# Reading a minibinder's interface with LeuA

The target is an Actinomycetota protein containing the allosteric (dimerisation) domain of 2-isopropylmalate synthase, LeuA. The sequence shown may be just one domain. The site combines helices near the start of the chain, their adjoining loops, and strands and a helix from further along.

Target sequence: METLKELEYAGYHFEVADASLELLMRAAAGWTQDYFTLESFSVNVGHRSGSGSRAWNEVAVEVETEATVKVQVGDERLEATGRGNGPVNALDAALRSVLEGWFPQLDRLHLTDFKVRVLETRQGTAAVTRVLIDTTNGERTWTTIGVSENIIEASWQALVDSLVYGILHTPA

Starting binder, with three helices and 75 residues: SKFSEKSTEEAFEEAEKMLIDFYEKYGDNLTEETLREFLAEVAAKFADRFGGNEFKLFKLKMVLRLIYEEYLAER

Structure prediction before any mutation:
Amino acid sequence: METLKELEYAGYHFEVADASLELLMRAAAGWTQDYFTLESFSVNVGHRSGSGSRAWNEVAVEVETEATVKVQVGDERLEATGRGNGPVNALDAALRSVLEGWFPQLDRLHLTDFKVRVLETRQGTAAVTRVLIDTTNGERTWTTIGVSENIIEASWQALVDSLVYGILHTPA
Amino acid sequence: SKFSEKSTEEAFEEAEKMLIDFYEKYGDNLTEETLREFLAEVAAKFADRFGGNEFKLFKLKMVLRLIYEEYLAER
Repeated sequence: METLKELEYAGYHFEVADASLELLMRAAAGWTQDYFTLESFSVNVGHRSGSGSRAWNEVAVEVETEATVKVQVGDERLEATGRGNGPVNALDAALRSVLEGWFPQLDRLHLTDFKVRVLETRQGTAAVTRVLIDTTNGERTWTTIGVSENIIEASWQALVDSLVYGILHTPA
Repeated sequence: SKFSEKSTEEAFEEAEKMLIDFYEKYGDNLTEETLREFLAEVAAKFADRFGGNEFKLFKLKMVLRLIYEEYLAER
């Protein structure tokens, strides 16, 4: 049972990605969301060694994550920058900033959990990152997944599914 | 749009039936090889529905793998 063992080591406590499955099945039935179209995103993670000098805290470290998202909503091209303590938070802030005037439902959506699992496959195969995001709108909670060799790309996929599902199922 | 909830429901039923058939066929004898065979069948069945979108097929396979893993954990 070595193959199952590899899966178990990579992600013993799997969560079902119910929202991402629904969106995939809707896509298989011919539906594609048209709330926004991604043009590009970027993430910049800065590490700034603190010049801080509090006597109780010998080291002060500033970590800055900034994300810029360019999207098209309707006929408009929109761009925003967001900040966070990590790439997902920064991307979430940026994406919500460009979408907030168009989808008031987003104010009710809150990310409640974030999990990253790296799946190592057979020798010679590139590692695959899975990102799982739990989201709630106060009445419903759902799980989305992103899958990529790049953790930032996987995070983006899960985040987009999270917001798309939320817009689809949250009354305006 | 000509999309309907009925078409989406049909896609769900098809995926669910494939999972049930897989469980009945392999249940207690799951290996990585048999899971890969199942996922290849799913990819073949859904390829036309995604218009050859390799990313959607891969993502579907990973979701189904997670669902099956959780199902096994419950026993």

Structures and outcomes alike are computed rather than measured, with each effect coming from a comparison of predicted interfaces. Every mutant is built on and compared with the parent sequence, the best design so far.

## 1. Binder position 69

Problem: Glu69, in helix 3, has no steady target contact. Could you check whether p.Glu69Tyr gives the target a stronger predicted partner?

Solution: No, a much weaker one. Tyr69 finds no steady contact either, but the binder shifts and its Val63 leaves target Leu21. The cost may lie in that repositioning.

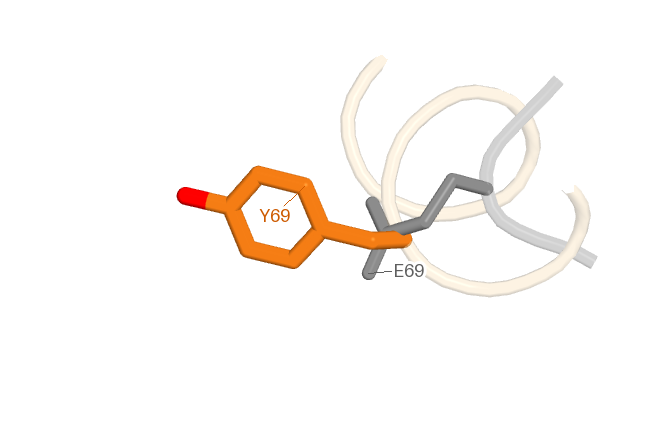
The p.Glu69Tyr site with the old binder laid onto the new pose, old side chain gray and new orange; target residues, blue in close-ups, are too distant to draw. Only one of the repeated predictions is pictured each time, with dashes for its possible hydrogen bonds; the description keeps to bonds found in a majority of the models.

## 2. Binder position 35

Problem: Leu35, in helix 2, also lacks a steady target contact. Does p.Leu35Ile reduce predicted affinity?

Solution: Yes, it seems to decrease. Ile35 stays off the interface, yet the pose moves and binder Phe50 loses target Leu24. Branching nearer the backbone may disturb the binder's own packing.

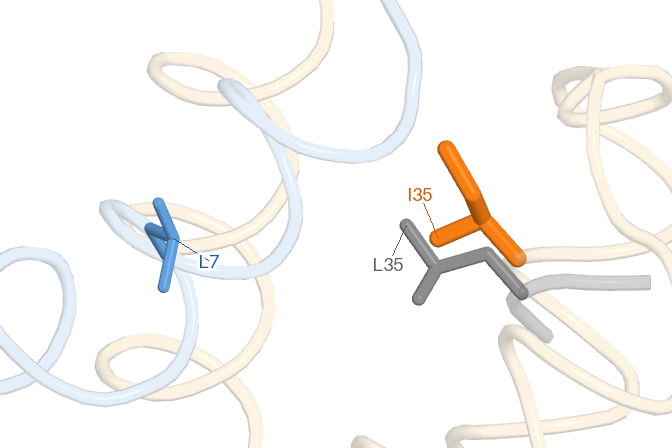
The p.Leu35Ile site with target Leu7.

## 3. Binder position 12

Problem: Phe12, in helix 1, rests against target Leu21, Glu22 and Met25. Does p.Phe12Tyr enhance modelled binding?

Solution: Yes, and this mutant becomes the parent sequence. Tyr12 keeps those neighbours, while binder Glu16 reaches target Leu7 and binder Leu19 gains packing and a backbone hydrogen bond with the target's own Tyr12. Helix 1 may sit more snugly, although binder Phe46 loses contacts.

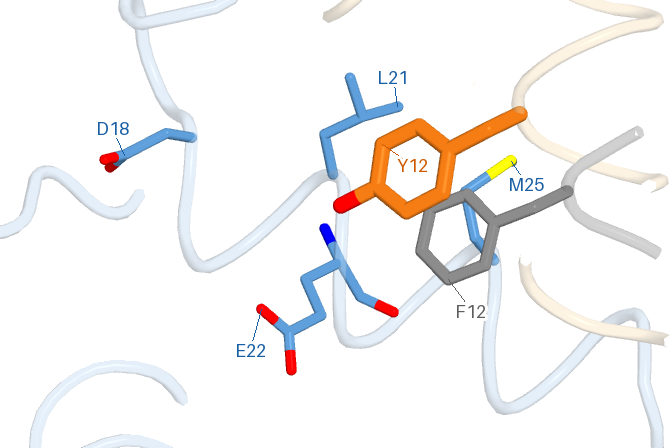
The p.Phe12Tyr site with target Asp18, Leu21, Glu22 and Met25.

## 4. Binder positions 63, 69 and 74

Problem: In helix 3, Val63 touches target Leu21, Glu69 grazes Arg130, and Glu74 hydrogen-bonds to His13. Will p.Val63Ile, p.Glu69Asn and p.Glu74Arg let the binder engage more strongly?

Solution: No, far less strongly, the prediction says. Ile63 adds target Ser20 and Ile145, but Asn69 has no steady partner, Arg74 loses the hydrogen bond, and the pose shifts. No one substitution can be blamed.

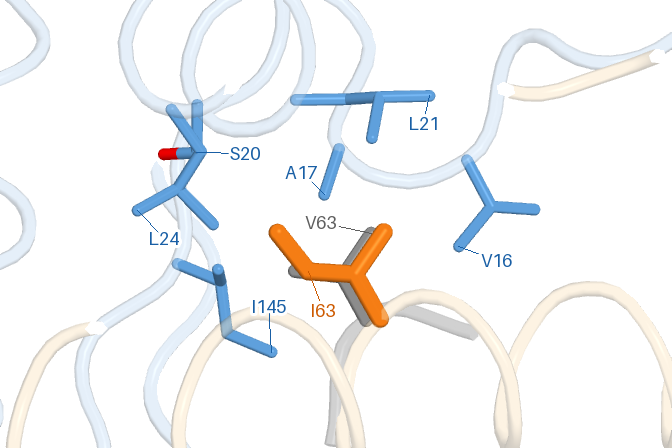
The p.Val63Ile site with target residues including Ser20, Leu21 and Ile145.

## 5. Binder position 70

Problem: Glu70, in helix 3, lies against target Val16. Does p.Glu70Trp give the target a stronger predicted partner?

Solution: No, a far weaker one. Trp70 touches target His13 as well as Val16, but binder Glu16 and Leu19 lose their recent gains. The bulky ring may unsettle helix 1 indirectly.

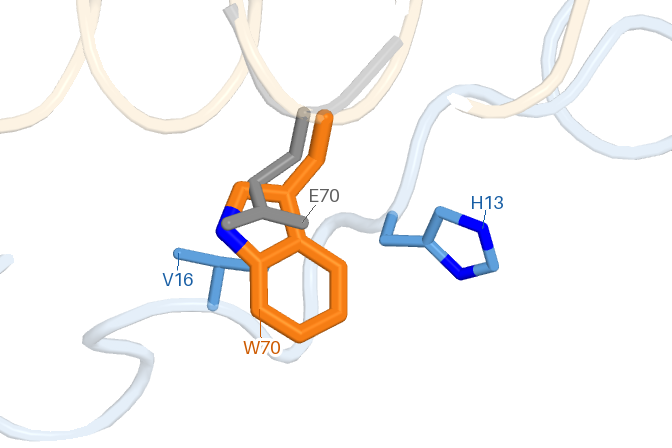
The p.Glu70Trp site with target His13 and Val16.

## 6. Binder positions 11, 23 and 50

Problem: Ala11 touches target Met25, Tyr23 meets target Tyr12, and Phe50 covers target Ala27 and Ala28. Do p.Ala11Leu, p.Tyr23Phe and p.Phe50Leu reduce predicted affinity?

Solution: Yes, it seems to fall steeply. All three keep their neighbours, and Leu11 adds target Ala28 and Ala29. Binder Glu16 and Leu19 again lose contacts, perhaps because helix 1 is crowded, though the cause is not isolated.

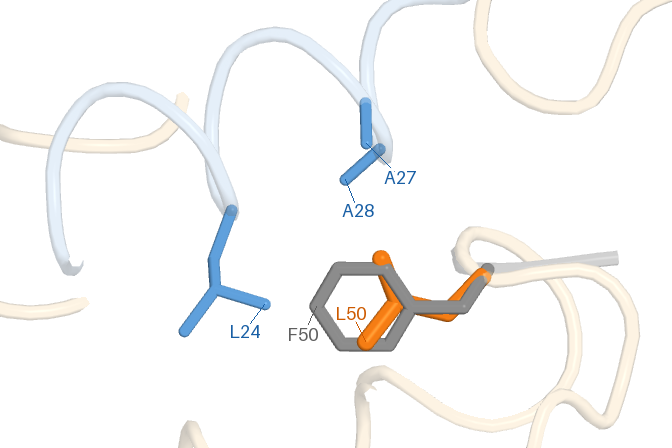
The p.Phe50Leu site with target Leu24, Ala27 and Ala28.

## 7. Binder position 15

Problem: Ala15, in helix 1, only brushes target Met25. Does p.Ala15Phe enhance modelled binding?

Solution: No, it is essentially unaltered, so the parent sequence stays. Phe15 lies against target Leu21 and Met25, but losses at binder Glu16 and Leu19 may cancel that hydrophobic gain.

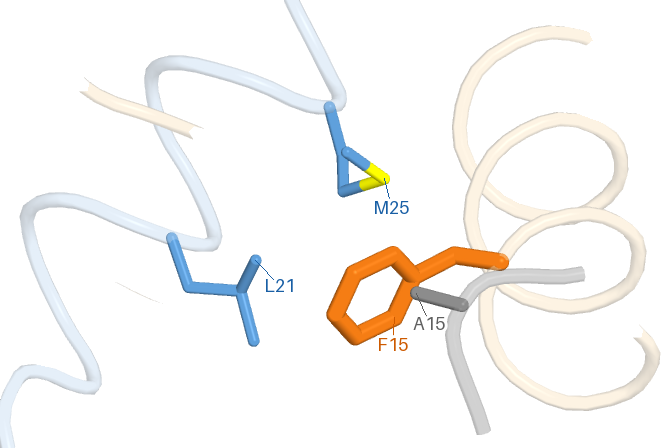
The p.Ala15Phe site with target Leu21 and Met25.

## 8. Binder positions 13, 23 and 59

Problem: Glu13 has no steady partner, and Tyr23 touches target Tyr12. Lys59, in helix 3, lies along target Leu24 and Ile145, hydrogen-bonds to the Ile145 backbone and salt-bridges Asp161. Will p.Glu13Thr, p.Tyr23Arg and p.Lys59Asn strengthen engagement?

Solution: No, predicted engagement is far weaker, and the binder cannot be placed reliably. Short, neutral asparagine cannot replace lysine's salt bridge, which makes it a plausible but unproven cause.

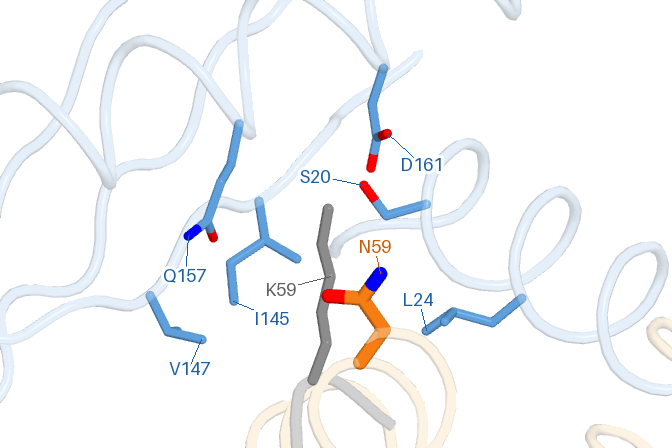
The p.Lys59Asn site, with the mutant laid onto the earlier design's pose, near target Leu24, Ile145 and Asp161.

## 9. Binder positions 8, 9 and 50

Problem: Thr8 touches target Met25 and Arg26, Glu9 has no steady partner, and Phe50 covers target Ala27 and Ala28. Do p.Thr8Val, p.Glu9Arg and p.Phe50Leu give the target a stronger predicted partner?

Solution: Yes, a stronger one, and all three enter the parent sequence. Val8 and Leu50 keep the old neighbours, while Arg9 touches target Thr3 and salt-bridges Glu6. Reversing the charge beside that acid may help, but the credit is shared. Leu50 also appeared in mutant 6, so its own effect is unclear.

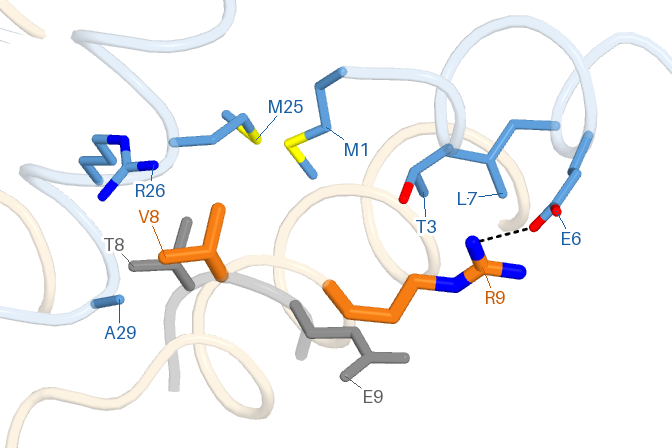
The p.Thr8Val and p.Glu9Arg sites with target residues including Thr3, Glu6, Met25 and Arg26.

## 10. Binder positions 23, 55 and 56

Problem: Tyr23 now grazes target Tyr12, Phe55 touches target Gln157, and Lys56 lies along target Leu24 and Ala27. Do p.Tyr23Trp, p.Phe55Ile and p.Lys56Tyr reduce predicted affinity?

Solution: Yes, it seems to drop sharply. Trp23 leans on target Tyr12, Ile55 scarcely reaches Gln157, and Tyr56 keeps lysine's neighbours. Binder Tyr12 loses target Leu7 and Phe14, so the added bulk may displace helix 1.

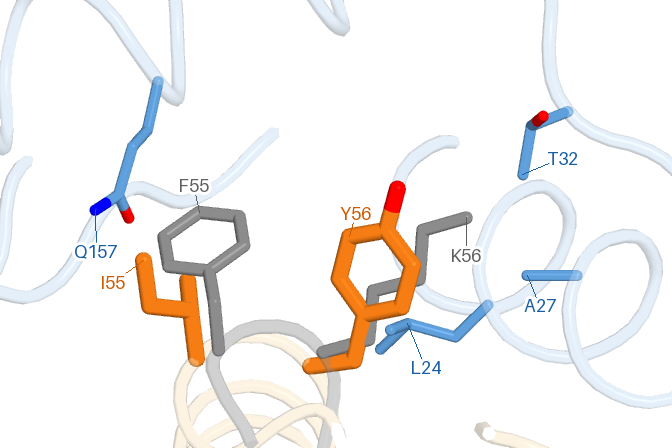
The p.Lys56Tyr and p.Phe55Ile sites with target Leu24, Ala27, Thr32 and Gln157.

## 11. Binder position 5

Problem: Glu5, early in helix 1, forms a salt bridge with target Arg26. Does p.Glu5Gln enhance modelled binding?

Solution: No, it greatly reduces it. Gln5 holds no steady contact, and nearby binder Phe3 loses target Ala29 and Gly30. Glutamine is nearly the same size but neutral, so the charge probably anchors this end.

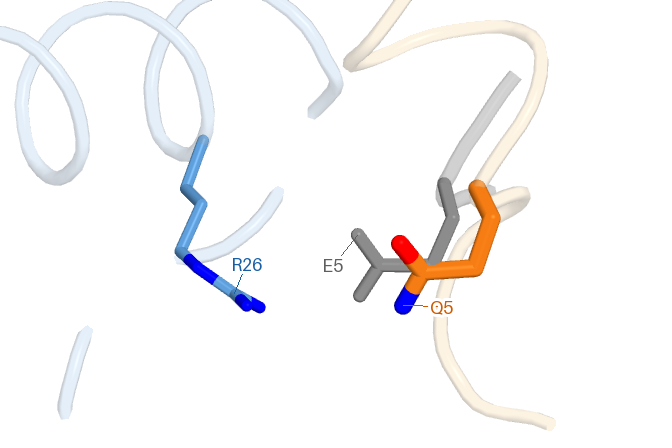
The p.Glu5Gln site with target Arg26.

## 12. Binder positions 32, 36 and 66

Problem: Glu32 grazes target Arg122, Arg36 has no steady partner, and Leu66 rests on target Val16 and Arg130. Will p.Glu32Trp, p.Arg36Ser and p.Leu66Asp strengthen engagement?

Solution: No, predicted engagement is much weaker. Trp32 lies against target Arg122, Ser36 stays free, and Asp66 salt-bridges target Arg130, but the pose shifts. The ion pair may not repay the lost hydrophobic packing, though the other substitutions could contribute.

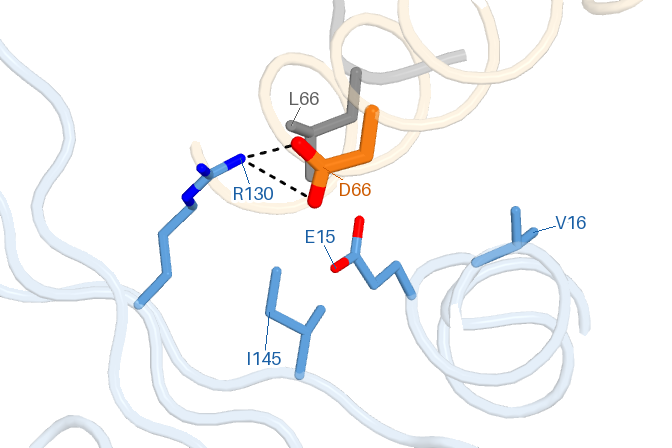
The p.Leu66Asp site with target Glu15, Val16, Arg130 and Ile145.

## 13. Binder positions 11, 12 and 36

Problem: Ala11 touches target Met25, and Arg36 is unpaired. Binder Tyr12 now meets target Leu4, Leu7, Phe14, Leu21, Glu22 and Met25, hydrogen-bonding to the Glu22 backbone. Do p.Ala11Asn, p.Tyr12Ala and p.Arg36Glu give the target a stronger predicted partner?

Solution: No, an equivalent one, and the parent sequence stays. Ala12 only brushes target Met25, and Glu36 grazes target Arg122. Asn11 hydrogen-bonds to the Met25 backbone, and binder Glu69 pairs with target Arg130. These gains may offset the missing ring.

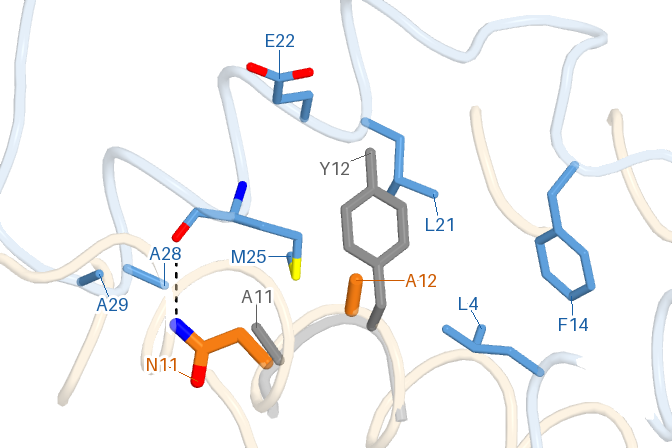
The p.Tyr12Ala and p.Ala11Asn sites with target residues including Phe14, Leu21, Glu22 and Met25.

## 14. Binder position 33

Problem: Glu33, in helix 2, has no steady target contact. Does p.Glu33Asp reduce predicted affinity?

Solution: No, it seems steady. Asp33 keeps the charge and stays off the interface, probably leaving little to change. It is not carried forward.

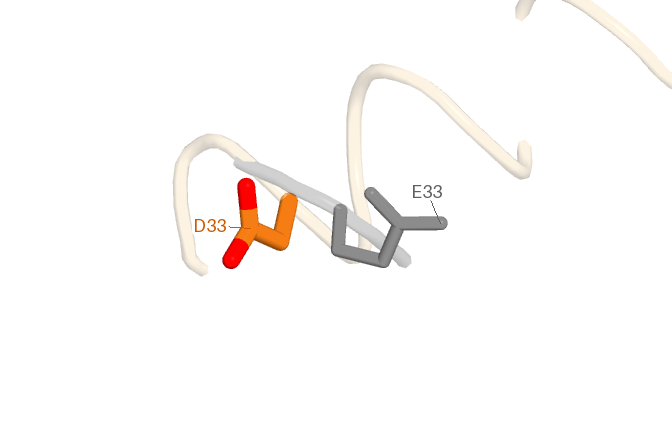
The p.Glu33Asp site, with no target residue near enough to draw.

## 15. Binder position 12

Problem: Binder Tyr12 spans the target from Leu4, Leu7 and Phe14 to Leu21, Glu22 and Met25. Does p.Tyr12Met enhance modelled binding?

Solution: No, it reduces it. Met12 keeps only the latter group and loses the hydrogen bond. Tyrosine's broad ring and hydroxyl probably fit better, although mutant 13 suggests that other changes can compensate for their absence.

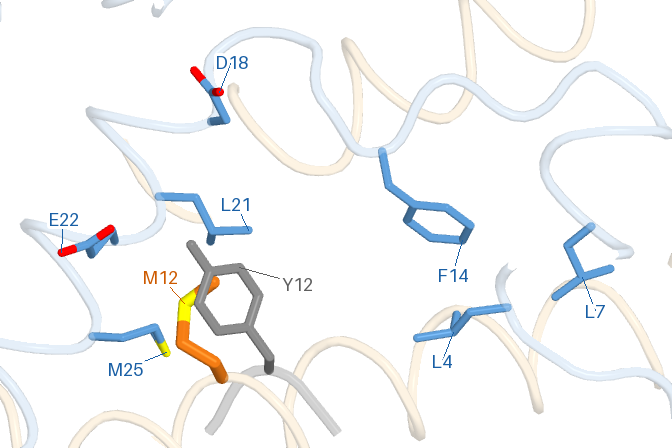
The p.Tyr12Met site with target residues including Leu4, Leu7, Phe14, Leu21 and Met25.

## 16. Binder positions 5, 16 and 50

Problem: Glu5 pairs with target Arg26, Glu16 touches target Leu7 and Phe14, and Leu50 covers target Ala27 and Ala28. Will p.Glu5Met, p.Glu16His and p.Leu50Val strengthen engagement?

Solution: No, predicted engagement is far weaker, with no dependable placement of the binder. Losing the charge at position 5 could be enough, as in mutant 11, but the other substitutions may add to it.

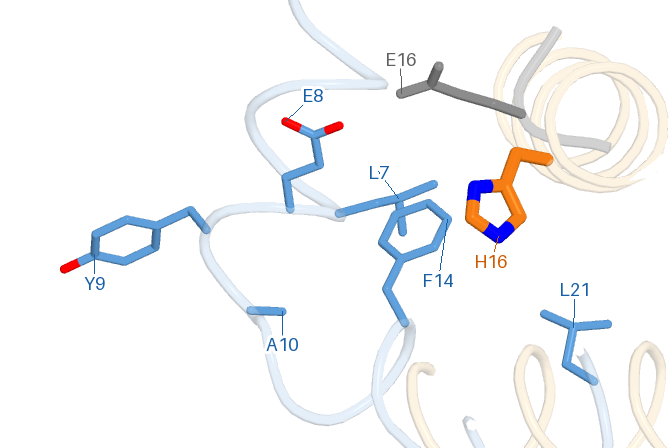
The p.Glu16His site with target residues including Leu7, Phe14 and Leu21.

## 17. Binder positions 20, 49 and 65

Problem: Ile20 touches target Ala10, Arg49 rests on target Ala28 and hydrogen-bonds to its backbone, and Arg65 grazes target Glu120. Do p.Ile20Phe, p.Arg49Lys and p.Arg65Phe give the target a stronger predicted partner?

Solution: No, a much weaker one. Neither phenylalanine finds a steady partner, and Lys49 keeps the packing without the hydrogen bond. Binder Ile67 and Tyr68 also leave target Tyr12, so a looser hold on that loop may matter.

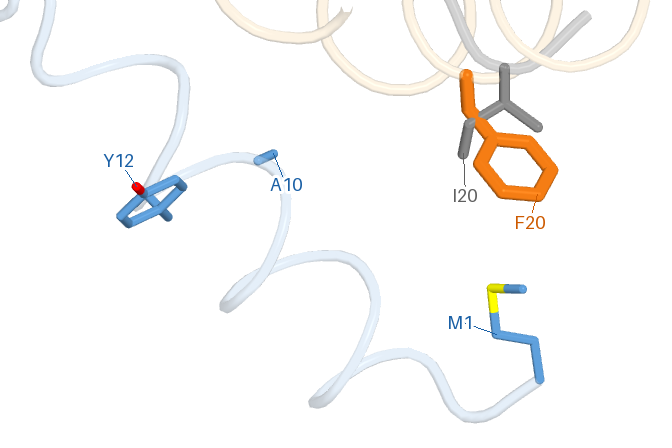
The p.Ile20Phe site with target Met1, Ala10 and Tyr12.

## 18. Binder positions 49, 55 and 74

Problem: Arg49 hydrogen-bonds to the target's Ala28 backbone, Phe55 touches target Gln157, and Glu74 hydrogen-bonds to target His13. Do p.Arg49Pro, p.Phe55Ile and p.Glu74Ser reduce predicted affinity?

Solution: No, it seems steady, and the parent sequence stays. Pro49 still touches Ala28, while Ile55 and Ser74 only skim their partners. Both hydrogen bonds disappear, suggesting that neither alone explains the losses in mutants 4 and 17.

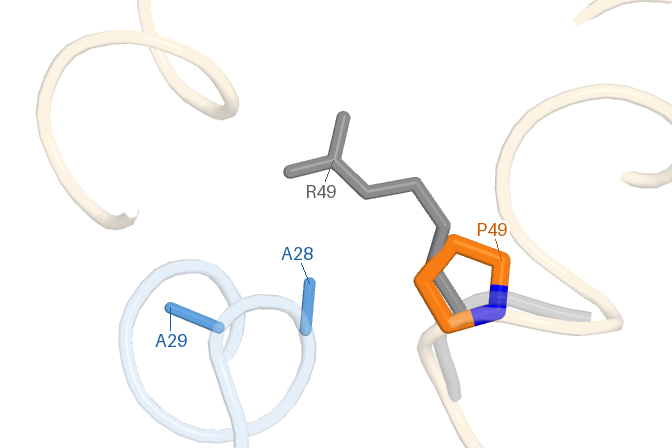
The p.Arg49Pro site with target Ala28 and Ala29.

## The resulting design

The best design is mutant 9, carrying p.Thr8Val, p.Glu9Arg, p.Phe12Tyr and p.Phe50Leu. Its predicted binding is far better than the starting binder's, and its interface is modelled with confidence.

Final sequence: SKFSEKSVREAYEEAEKMLIDFYEKYGDNLTEETLREFLAEVAAKFADRLGGNEFKLFKLKMVLRLIYEEYLAER

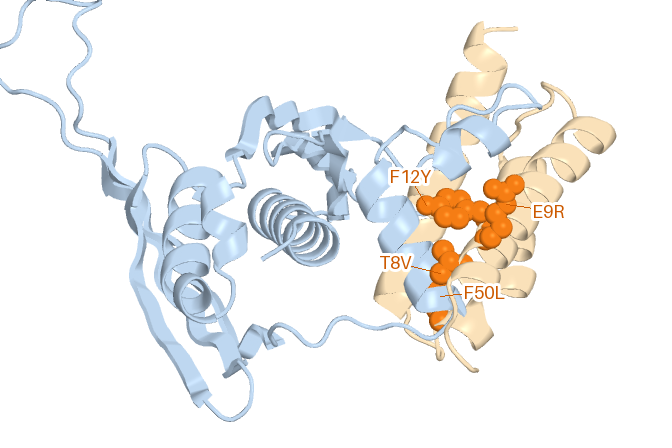
The whole final complex, target pale blue and binder pale orange, with side chains that differ from the start as orange spheres.

## What this target wants

The predictions favor an acid at binder position 5, facing target Arg26, and tyrosine at position 12, among target Leu7, Phe14, Leu21 and Met25. Single substitutions support both choices. Val8, Arg9 and Leu50 are favored as a set, supplying hydrophobic contact with the target's Met25 to Ala28 stretch and a positive charge for its Glu6.

With less direct evidence, the models favor a long, basic side chain at binder position 59, reaching target Asp161, and a hydrophobic one at 66, against target Val16. Binder Leu60 and Val63 cover target Leu24, Met25 and Leu21, while binder Leu19, Ile67, Tyr68 and Tyr71 gather around target Tyr12. Binder positions 15 and 33 appear more tolerant, as do 49, 55 and 74.

The predictions argue against neutralising binder Glu5, placing large aromatics at 69 or 70, and assuming that an off-interface residue such as Leu35 is free to change. Above all, they disfavor buying one new contact at the expense of helix 1's fit along the target.